# Minibinder interface review: an Angiostrongylus SCP domain-containing protein

Target sequence: MFRIAMTVFCCALLQSSECNGGFKKPFGCQGSAISDQTRDDVLSFFNFIRARVALGQYREFGLSSASDMNKLRWDCDLEAVAKGSVLDCPERASFSASTNAVNFNYYGPYMAEEVLRSPITASMWKWIGIANAGWPADNVFNGNEALRSFANMISANATAAGCYSATCKDRASSACFFSQPEVQVGTLVYSSGNPCGNAGQCTSPKSGLCENGLCVIAV

Starting binder: FDDDDDDEFLRELFDELIEEMARFMRKKGMDDDIVDALMRMMRASILANHERLRNPEKFVGSFLQLFRIILPPGDFDEFMKNFRRRFQ

Structure prediction before any mutation:
């Protein structure tokens, strides 16, 4: 018996079991290698994190509860922008023509083939480094680059996201684009307040429904 | 001495730990679809960090950080108490 069993957690291989989270329609993104399971996993993760912020479940990291946090939908046009941004596996985002917020991650050089199977889903965890970075108490982006990707993910006004990853022989590039502009220094990322469904309500004219503390935008 | 044997051992160990966390999350009432999505993404993140697979302390550190992020603070403390009892 190796001592590794005494010092490590285990994680299961991703196994297909029916993901019946209430959204069963195909995403309908044409000409893309990203599977609907990957889109659903990524979208579920974004909305899980946004819901935890809204419900005040990250207070130990300095994040207050949020009013008007929108639930994200997937957007195939943002996915197409992400696809363009990761072609040929660049080390950095070079897509300067877009004003949409982007989270970008690069793995390489020389990665084992099996670890490149899902670079976009692996990148999600890399972008959520709130435990190591210190969130500003007033929710105003202060220019801390370690927080930029997280701030993009939890920006209350975002309503959609789209992601893509490219794998090259020994490296991978992943990008997610969001429906709103990149956060700027001095920008309020989200408003502190009561999430919808209890003491709070969504103030956007398009948001009449609440789901798990998130404002549901009618499509 | 090849990577396949070490990877297989760590993956079996990984499967055991992820099943424990998944059962805990379901016991706390988290939706099955969310639990499954989070577990798939956690595995992908760990596998993408090849160096962490070769360093048990970094592996544990990454795993605990992810658990701390996805569990509410009280639930994380409860999980850690049970984990320490089981794996001491």
């Amino acid at each position: 018996m190796f001592r590794i069993a005494m010092t490590v957690f285990c994680c299961a291989l991703l196994q297909s079991s029916e993901c019946n989270g209430g959204f069963k329609k195909p995403f309908g993104c044409q000409g893309s290698a990203i599977s609907d399971q990957t889109r659903d996993d990524v979208l579920s993760f974004f909305n899980f994190i946004r819901a935890r912020v809204a419900l005040g479940q990250y207070r130990e990291f300095g994040l207050s509860s949020a009013s008007d946090m929108n639930k994200l939908r997937w957007d195939c046009d943002l996915e197409a922008v992400a696809k363009g941004s990761v072609l040929d596996c660049p080390e950095r985002a070079s897509f300067s023509a877009s004003t949409n917020a982007v989270n970008f991650n690069y793995y390489g050089p020389y990665m084992a083939e099996e670890v490149l199977r899902s670079p976009i889903t692996a990148s999600m965890w890399k972008w959520i480094g709130i435990a190591n970075a210190g969130w500003p108490a007033d929710n105003v982006f202060n220019g801390n680059e370690a927080l930029r990707s997280f701030a993009n993910m939890i920006s209350a006004n975002a309503t959609a996201a789209g992601c893509y990853s490219a794998t090259c022989k020994d490296r991978a590039s992943s990008a997610c684009f969001f429906s709103q502009p990149e956060v700027q220094v001095g920008t309020l990322v989200y408003s502190s307040g009561n999430p919808c469904g209890n003491a709070g309500q969504c103030t956007s004219p398009k948001s009449g429904l609440c789901e798990n503390g998130l404002c549901v935008i009618a499509v | 001495f090849d990577d396949d044997d070490d990877d297989e051992f760590l993956r079996e160990l990984f499967d055991e730990l992820i099943e424990e966390m998944a059962r805990f999350m379901r016991k706390k009432g988290m939706d099955d679809d969310i639990v499954d999505a989070l577990m798939r993404m956690m595995r992908a993140s760990i596998l993408a960090n090849h160096e962490r697979l070769r360093n048990p302390e970094k592996f544990v550190g990454s795993f605990l950080q992810l658990f701390r992020i996805i569990l509410p603070p009280g639930d994380f403390d409860e999980f850690m108490k049970n984990f320490r009892r089981r794996f001491q």

The site on this SCP domain-containing protein is mostly helical. Target F45, F48, M124 and W125 form a nonpolar patch, with D41, R52, Y58, F61, Y107 and A122 around it. The 88-residue binder lays helix 2 across the patch, while helix 3 and the following loop reach target R52, Y58 and F61.

All structures and binding outcomes here come from computation, and none has been measured. Each mutant is compared with the parent, meaning the best design up to that point.

## Helix 2 and the end of helix 3

R40N/I70A makes predicted binding much weaker. Binder R40 trades its salt bridge with target D41 for a hydrogen bond from asparagine. Binder I70 rests against target F48 and W125, whereas alanine only grazes F48 and R52, and the binder moves on the site. Lost charge pairing and lost nonpolar bulk are both plausible causes, and this mutant cannot separate them. The starting design remains the parent.

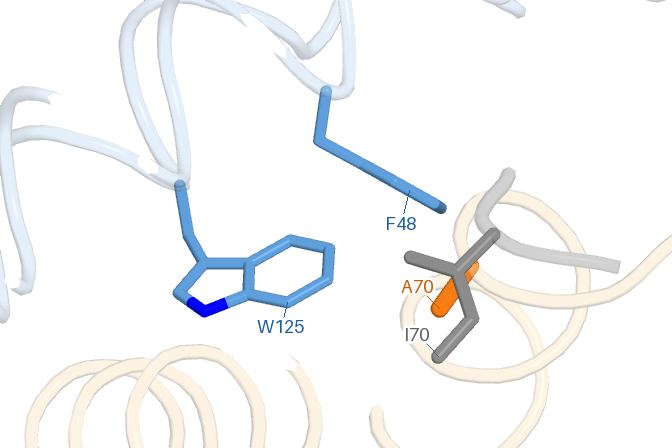
I70A beside target F48 and W125, with the old side chain in gray, the new one in orange and target residues in blue. Only one of the repeated predictions is pictured each time, with dashes for its possible hydrogen bonds; the description keeps to bonds found in a majority of the models.

With D33E, predicted binding is essentially unchanged. Binder D33 has no stable contact with the target, while the longer glutamate reaches target K24 as the binder repositions. The new salt bridge lies outside the main site, where exposure to water may limit its value. The mutation is not kept.

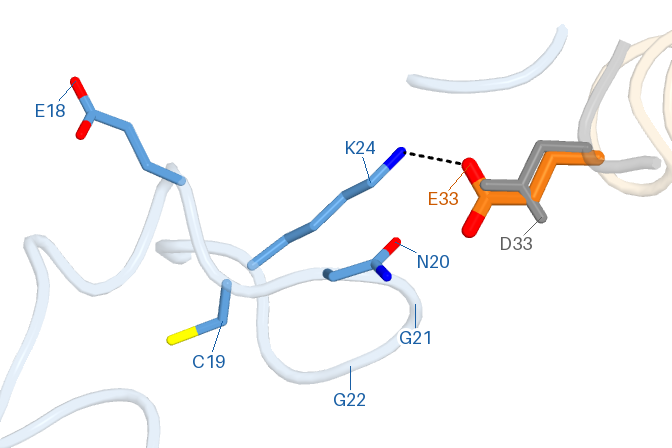
D33E with target K24 and the neighboring stretch from E18 to G22.

M42Y also performs about as well as the parent in silico. Tyrosine leans on target W125 just as methionine does, and a shift in placement brings binder M41 against target D41. The ring finds no new partner, and M42 stays.

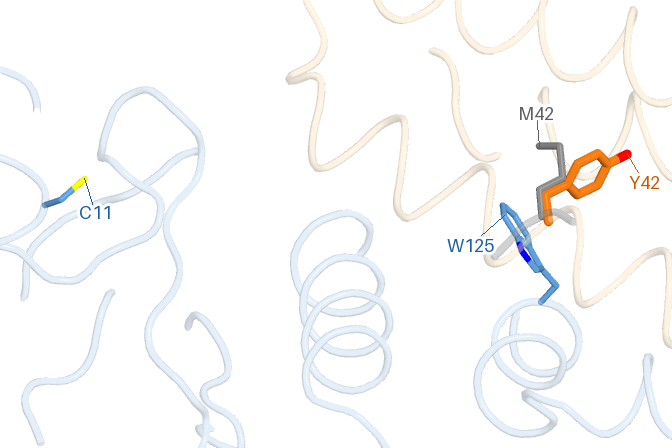
M42Y with target C11 and W125.

## Helix 2 along target D41, F45 and F48

A37I improves predicted binding. Both alanine and isoleucine sit against target D41, but the binder settles differently and its M41 also reaches D41. The larger, branched side chain probably fills the space beside the target helix more fully. The M41 contact is unlikely to be the whole explanation, since it also appears with M42Y. A37I joins the parent.

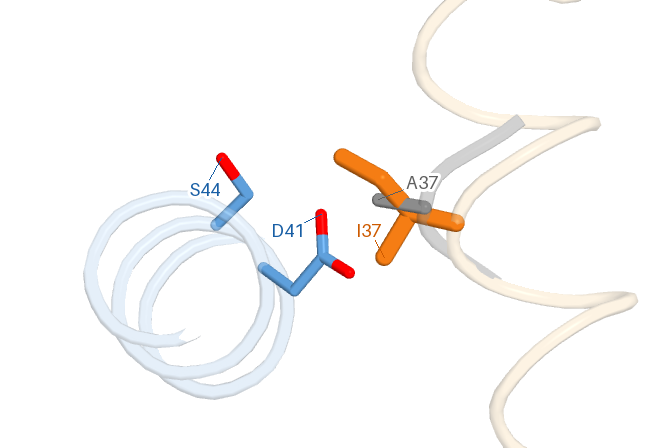
A37I with target D41 and S44.

For M41W, predicted binding is sharply reduced. Binder M41 lies at the center of the interface, touching target D41, V42, F45, T121, M124 and W125, with a backbone hydrogen bond to W125. With tryptophan, the complex cannot be modelled reliably, so there are no new contacts to compare. A flexible methionine presumably fits a recess that a broad, rigid indole cannot. M41 is retained.

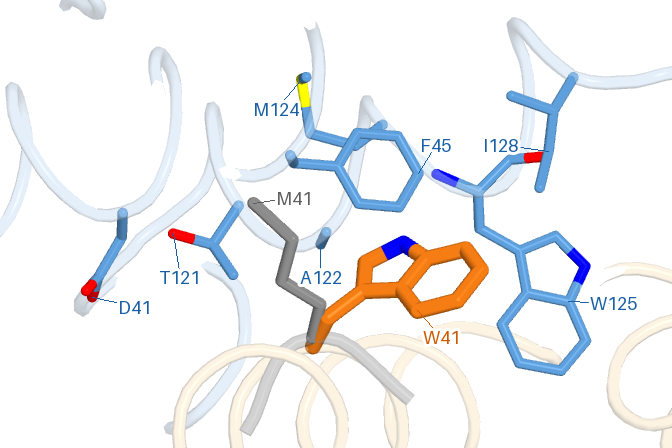
M41W among target D41, F45, T121, A122, M124, W125 and I128.

A44K leaves predicted binding about where it was. Binder A44 touches target T121 and A122, while lysine keeps only A122 and forms no salt bridge with nearby target E114. The position seems to have room for a long side chain without rewarding it, and alanine stays.

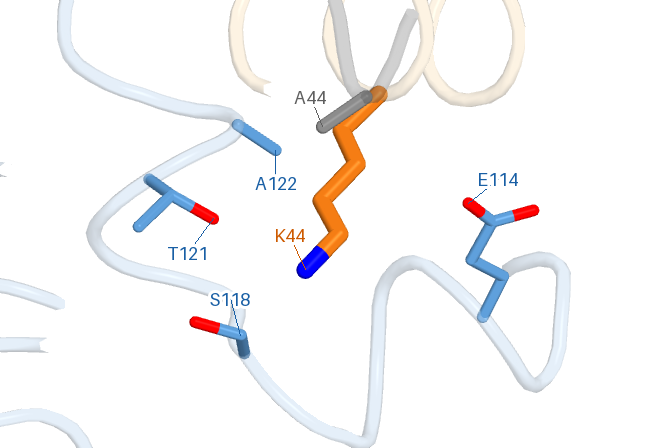
A44K with target E114, S118, T121 and A122.

I34M outperforms the parent in silico. Methionine keeps the isoleucine's contact with target F48 and extends to target S44. Farther along the helix, binder R43 gains a salt bridge with target E114. A longer, unbranched side chain may adapt better to the surface beside F48, although the distant salt bridge could also contribute. The parent now carries I34M/A37I.

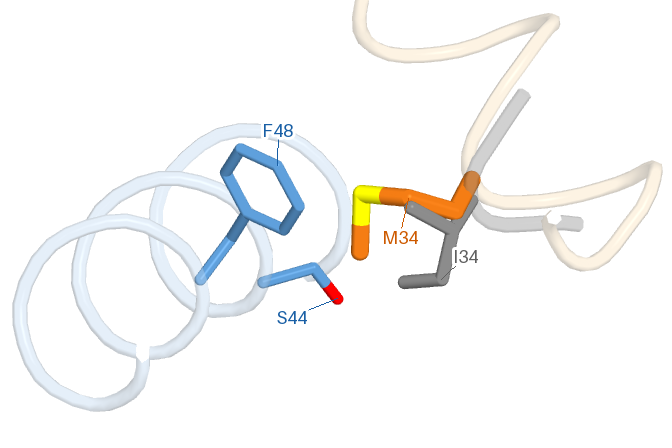
I34M with target S44 and F48.

Predicted binding is far weaker with L38Y. Tyrosine meets the same target residues as leucine, F45 and F48, but its surroundings change. Binder M30 leaves target F48, binder M41 leaves target V42, and the R43 salt bridge to target E114 disappears, while binder L66 gains target I128. The larger ring and its polar hydroxyl probably disturb a closely fitted nonpolar patch. Leucine is kept.

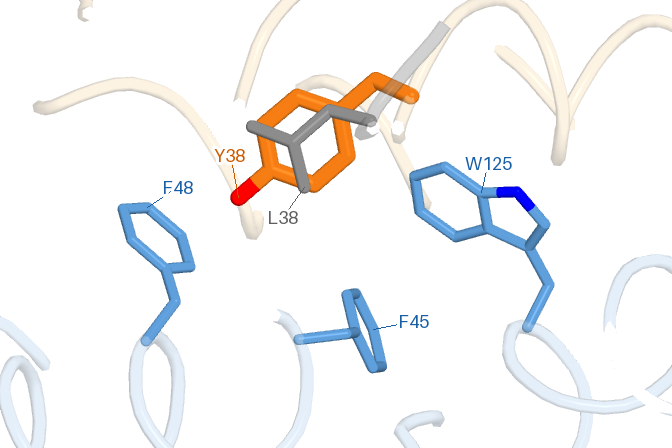
L38Y with target F45, F48 and W125.

## Target W125 and the surrounding helices

S45Y/I69V gives stronger predicted binding. Binder S45 touches only target W125, whereas tyrosine spreads across A122, W125 and K126, and binder N49 gains a hydrogen bond to K126. At binder position 69, valine preserves the backbone hydrogen bonds to target R52 and Y58 and the contacts with Y58, F61 and I128, while exchanging W125 for A131.

The tyrosine's wider coverage is an appealing explanation, but neither mutation is tested alone. The gain comes despite the loss of contacts from binder M34, M41 and R43 to target S44, V42 and E114, respectively. Both mutations carry forward, making the parent I34M/A37I/S45Y/I69V.

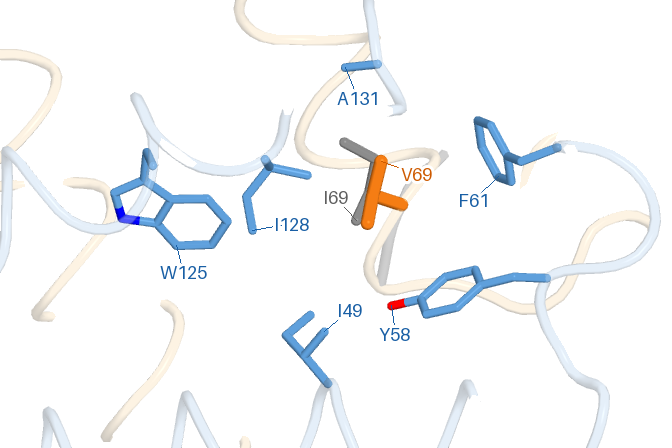
I69V with target I49, Y58, F61, W125, I128 and A131.

I37N underperforms in silico. Asparagine still lies against target D41 and adds a hydrogen bond to its backbone, and binder M34 regains target S44. The polar amide may cost more to remove from water than its hydrogen bond repays. Even beside an acidic residue, this position appears to prefer nonpolar bulk, and I37 remains.

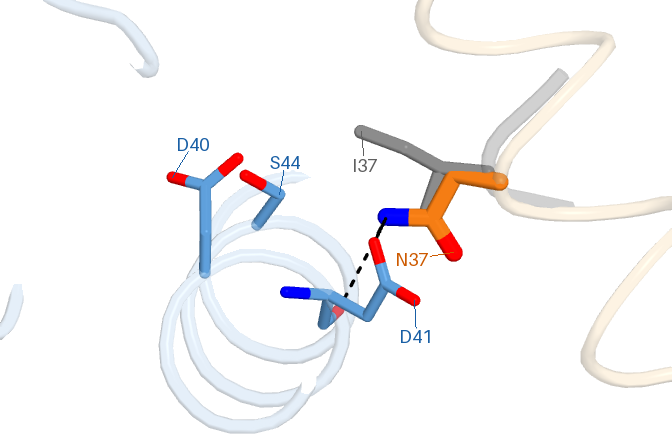
I37N with target D40, D41 and S44.

M42P/L47M reduces predicted binding. Proline still touches target W125, and binder position 47 stays marginal, with leucine brushing target V115 and methionine brushing E114 and V115. Binder F63 and F67 come into contact with W125. However, binder M41 and N49 lose their hydrogen bonds to target W125 and K126, and binder V69 leaves target A131. Proline lacks the backbone NH that a helix needs, so distortion of helix 2 is a reasonable suspicion, though L47M cannot be excluded. Neither mutation is kept.

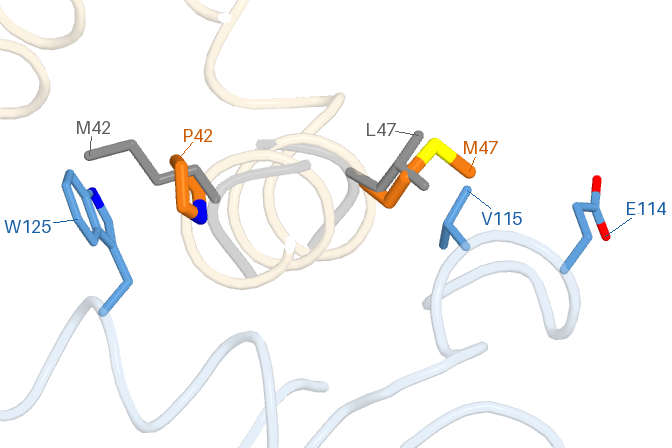
M42P/L47M with target E114, V115 and W125.

A44L makes no clear difference to predicted binding. Leucine adds target E114 and T121 to the alanine's contact with A122. Binder M41 loses touch with target W125, and binder L38 makes the backbone hydrogen bond to it instead. The bond from binder N49 to target K126 also goes. These changes may offset each other, but the result with lysine likewise suggests a tolerant position. The parent keeps A44.

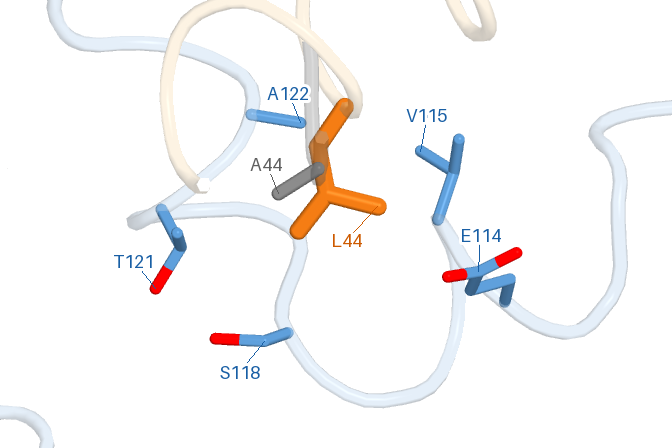
A44L with target E114, V115, S118, T121 and A122.

With I70A alone, predicted binding is about the same as the parent's. Alanine gives up target F48, stays against W125 and gains a backbone hydrogen bond to R52. Contacts from binder L38, M41 and N49 rearrange as they do with A44L. This points toward R40N as the costly part of R40N/I70A, but the parent has changed since then and R40N is never tested alone. I70 stays in place.

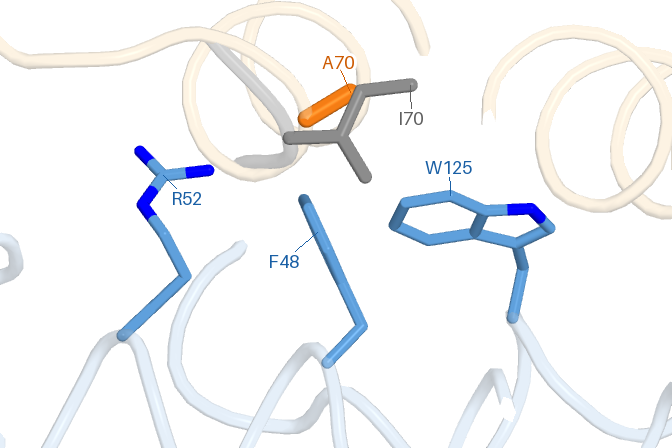
I70A with target F48, R52 and W125.

## The rim at target Y107, E60 and D41

Predicted binding is weaker for A48T/R68F. Threonine extends the alanine's contact with target Y107 to V115 and A122. Binder R68 forms a salt bridge with target E60 and lies against F61, whereas phenylalanine touches both but cannot pair charges. Binder V69 loses target F61 and A131, and binder N49 loses its bond to target K126. Either mutation could be responsible, and both are dropped.

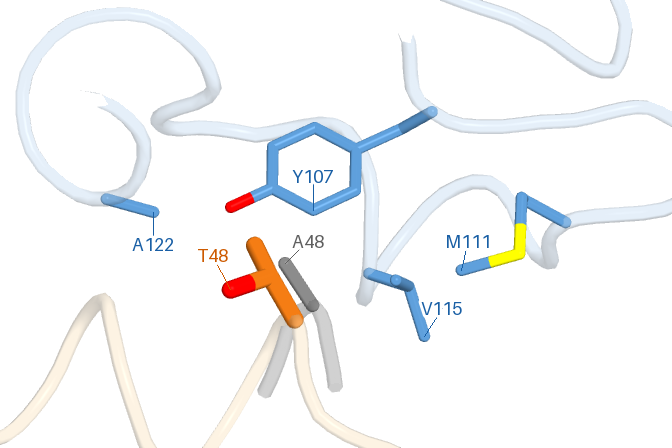
A48T with target Y107, M111, V115 and A122.

R68F by itself also reduces predicted binding. The ring keeps target F61, but the salt bridge to E60 is gone. Neighboring binder V69 withdraws from target I128 and A131, and the N49 bond to target K126 is lost again. Arginine probably suits this spot because its aliphatic stem can cover F61 while its charged tip meets E60. R68F could therefore account for the double mutant's decline, leaving the effect of A48T uncertain. R68 is retained.

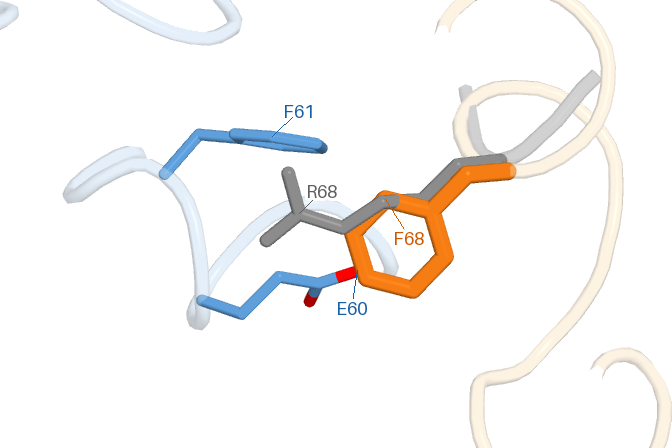
R68F with target E60 and F61.

I37P underperforms the parent in silico. Proline touches target D41 just as isoleucine does, so the contacts do not explain the loss. It offers less nonpolar reach and may strain helix 2. Isoleucine remains.

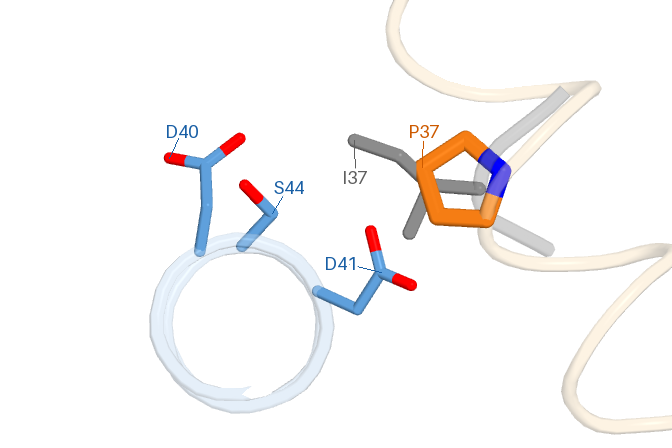
I37P with target D40, D41 and S44.

## The complex as a whole

The best design is I34M/A37I/S45Y/I69V. Its predicted binding is much stronger than the starting binder's, and its interface is modelled with confidence.

Final binder: FDDDDDDEFLRELFDELIEEMARFMRKKGMDDDMVDILMRMMRAYILANHERLRNPEKFVGSFLQLFRVILPPGDFDEFMKNFRRRFQ

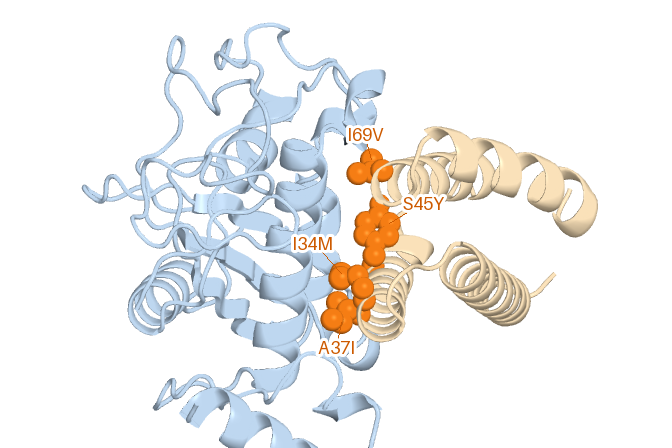
The final complex, with the target in pale blue, the binder in pale orange and side chains that differ from the start as orange spheres.

The predictions favor a nonpolar face on helix 2 that fits closely over target F45, F48 and W125. Binder L38 and M41 form its center, where aliphatic side chains do far better than the larger aromatics tried. Beside them, flexible methionine at 34 suits target F48, and isoleucine at 37 suits target D41 better than alanine, asparagine or proline. Tyrosine at binder 45 and valine at 69 are favored as a pair, covering the surface on either side of W125.

At the rim, the predictions favor arginine at binder 68 for target E60 and, less certainly, at binder 40 for target D41. The backbone at binder 69 and 71 hydrogen-bonds to target R52 in both the starting and final models and is probably worth preserving. Binder positions 33, 44 and 70 tolerate the single mutations tried, as does 42 with tyrosine, but none yields a predicted gain. The changes to avoid, according to the models, are large rings at 38 or 41, a polar amide at 37, loss of the rim arginines and proline in helix 2.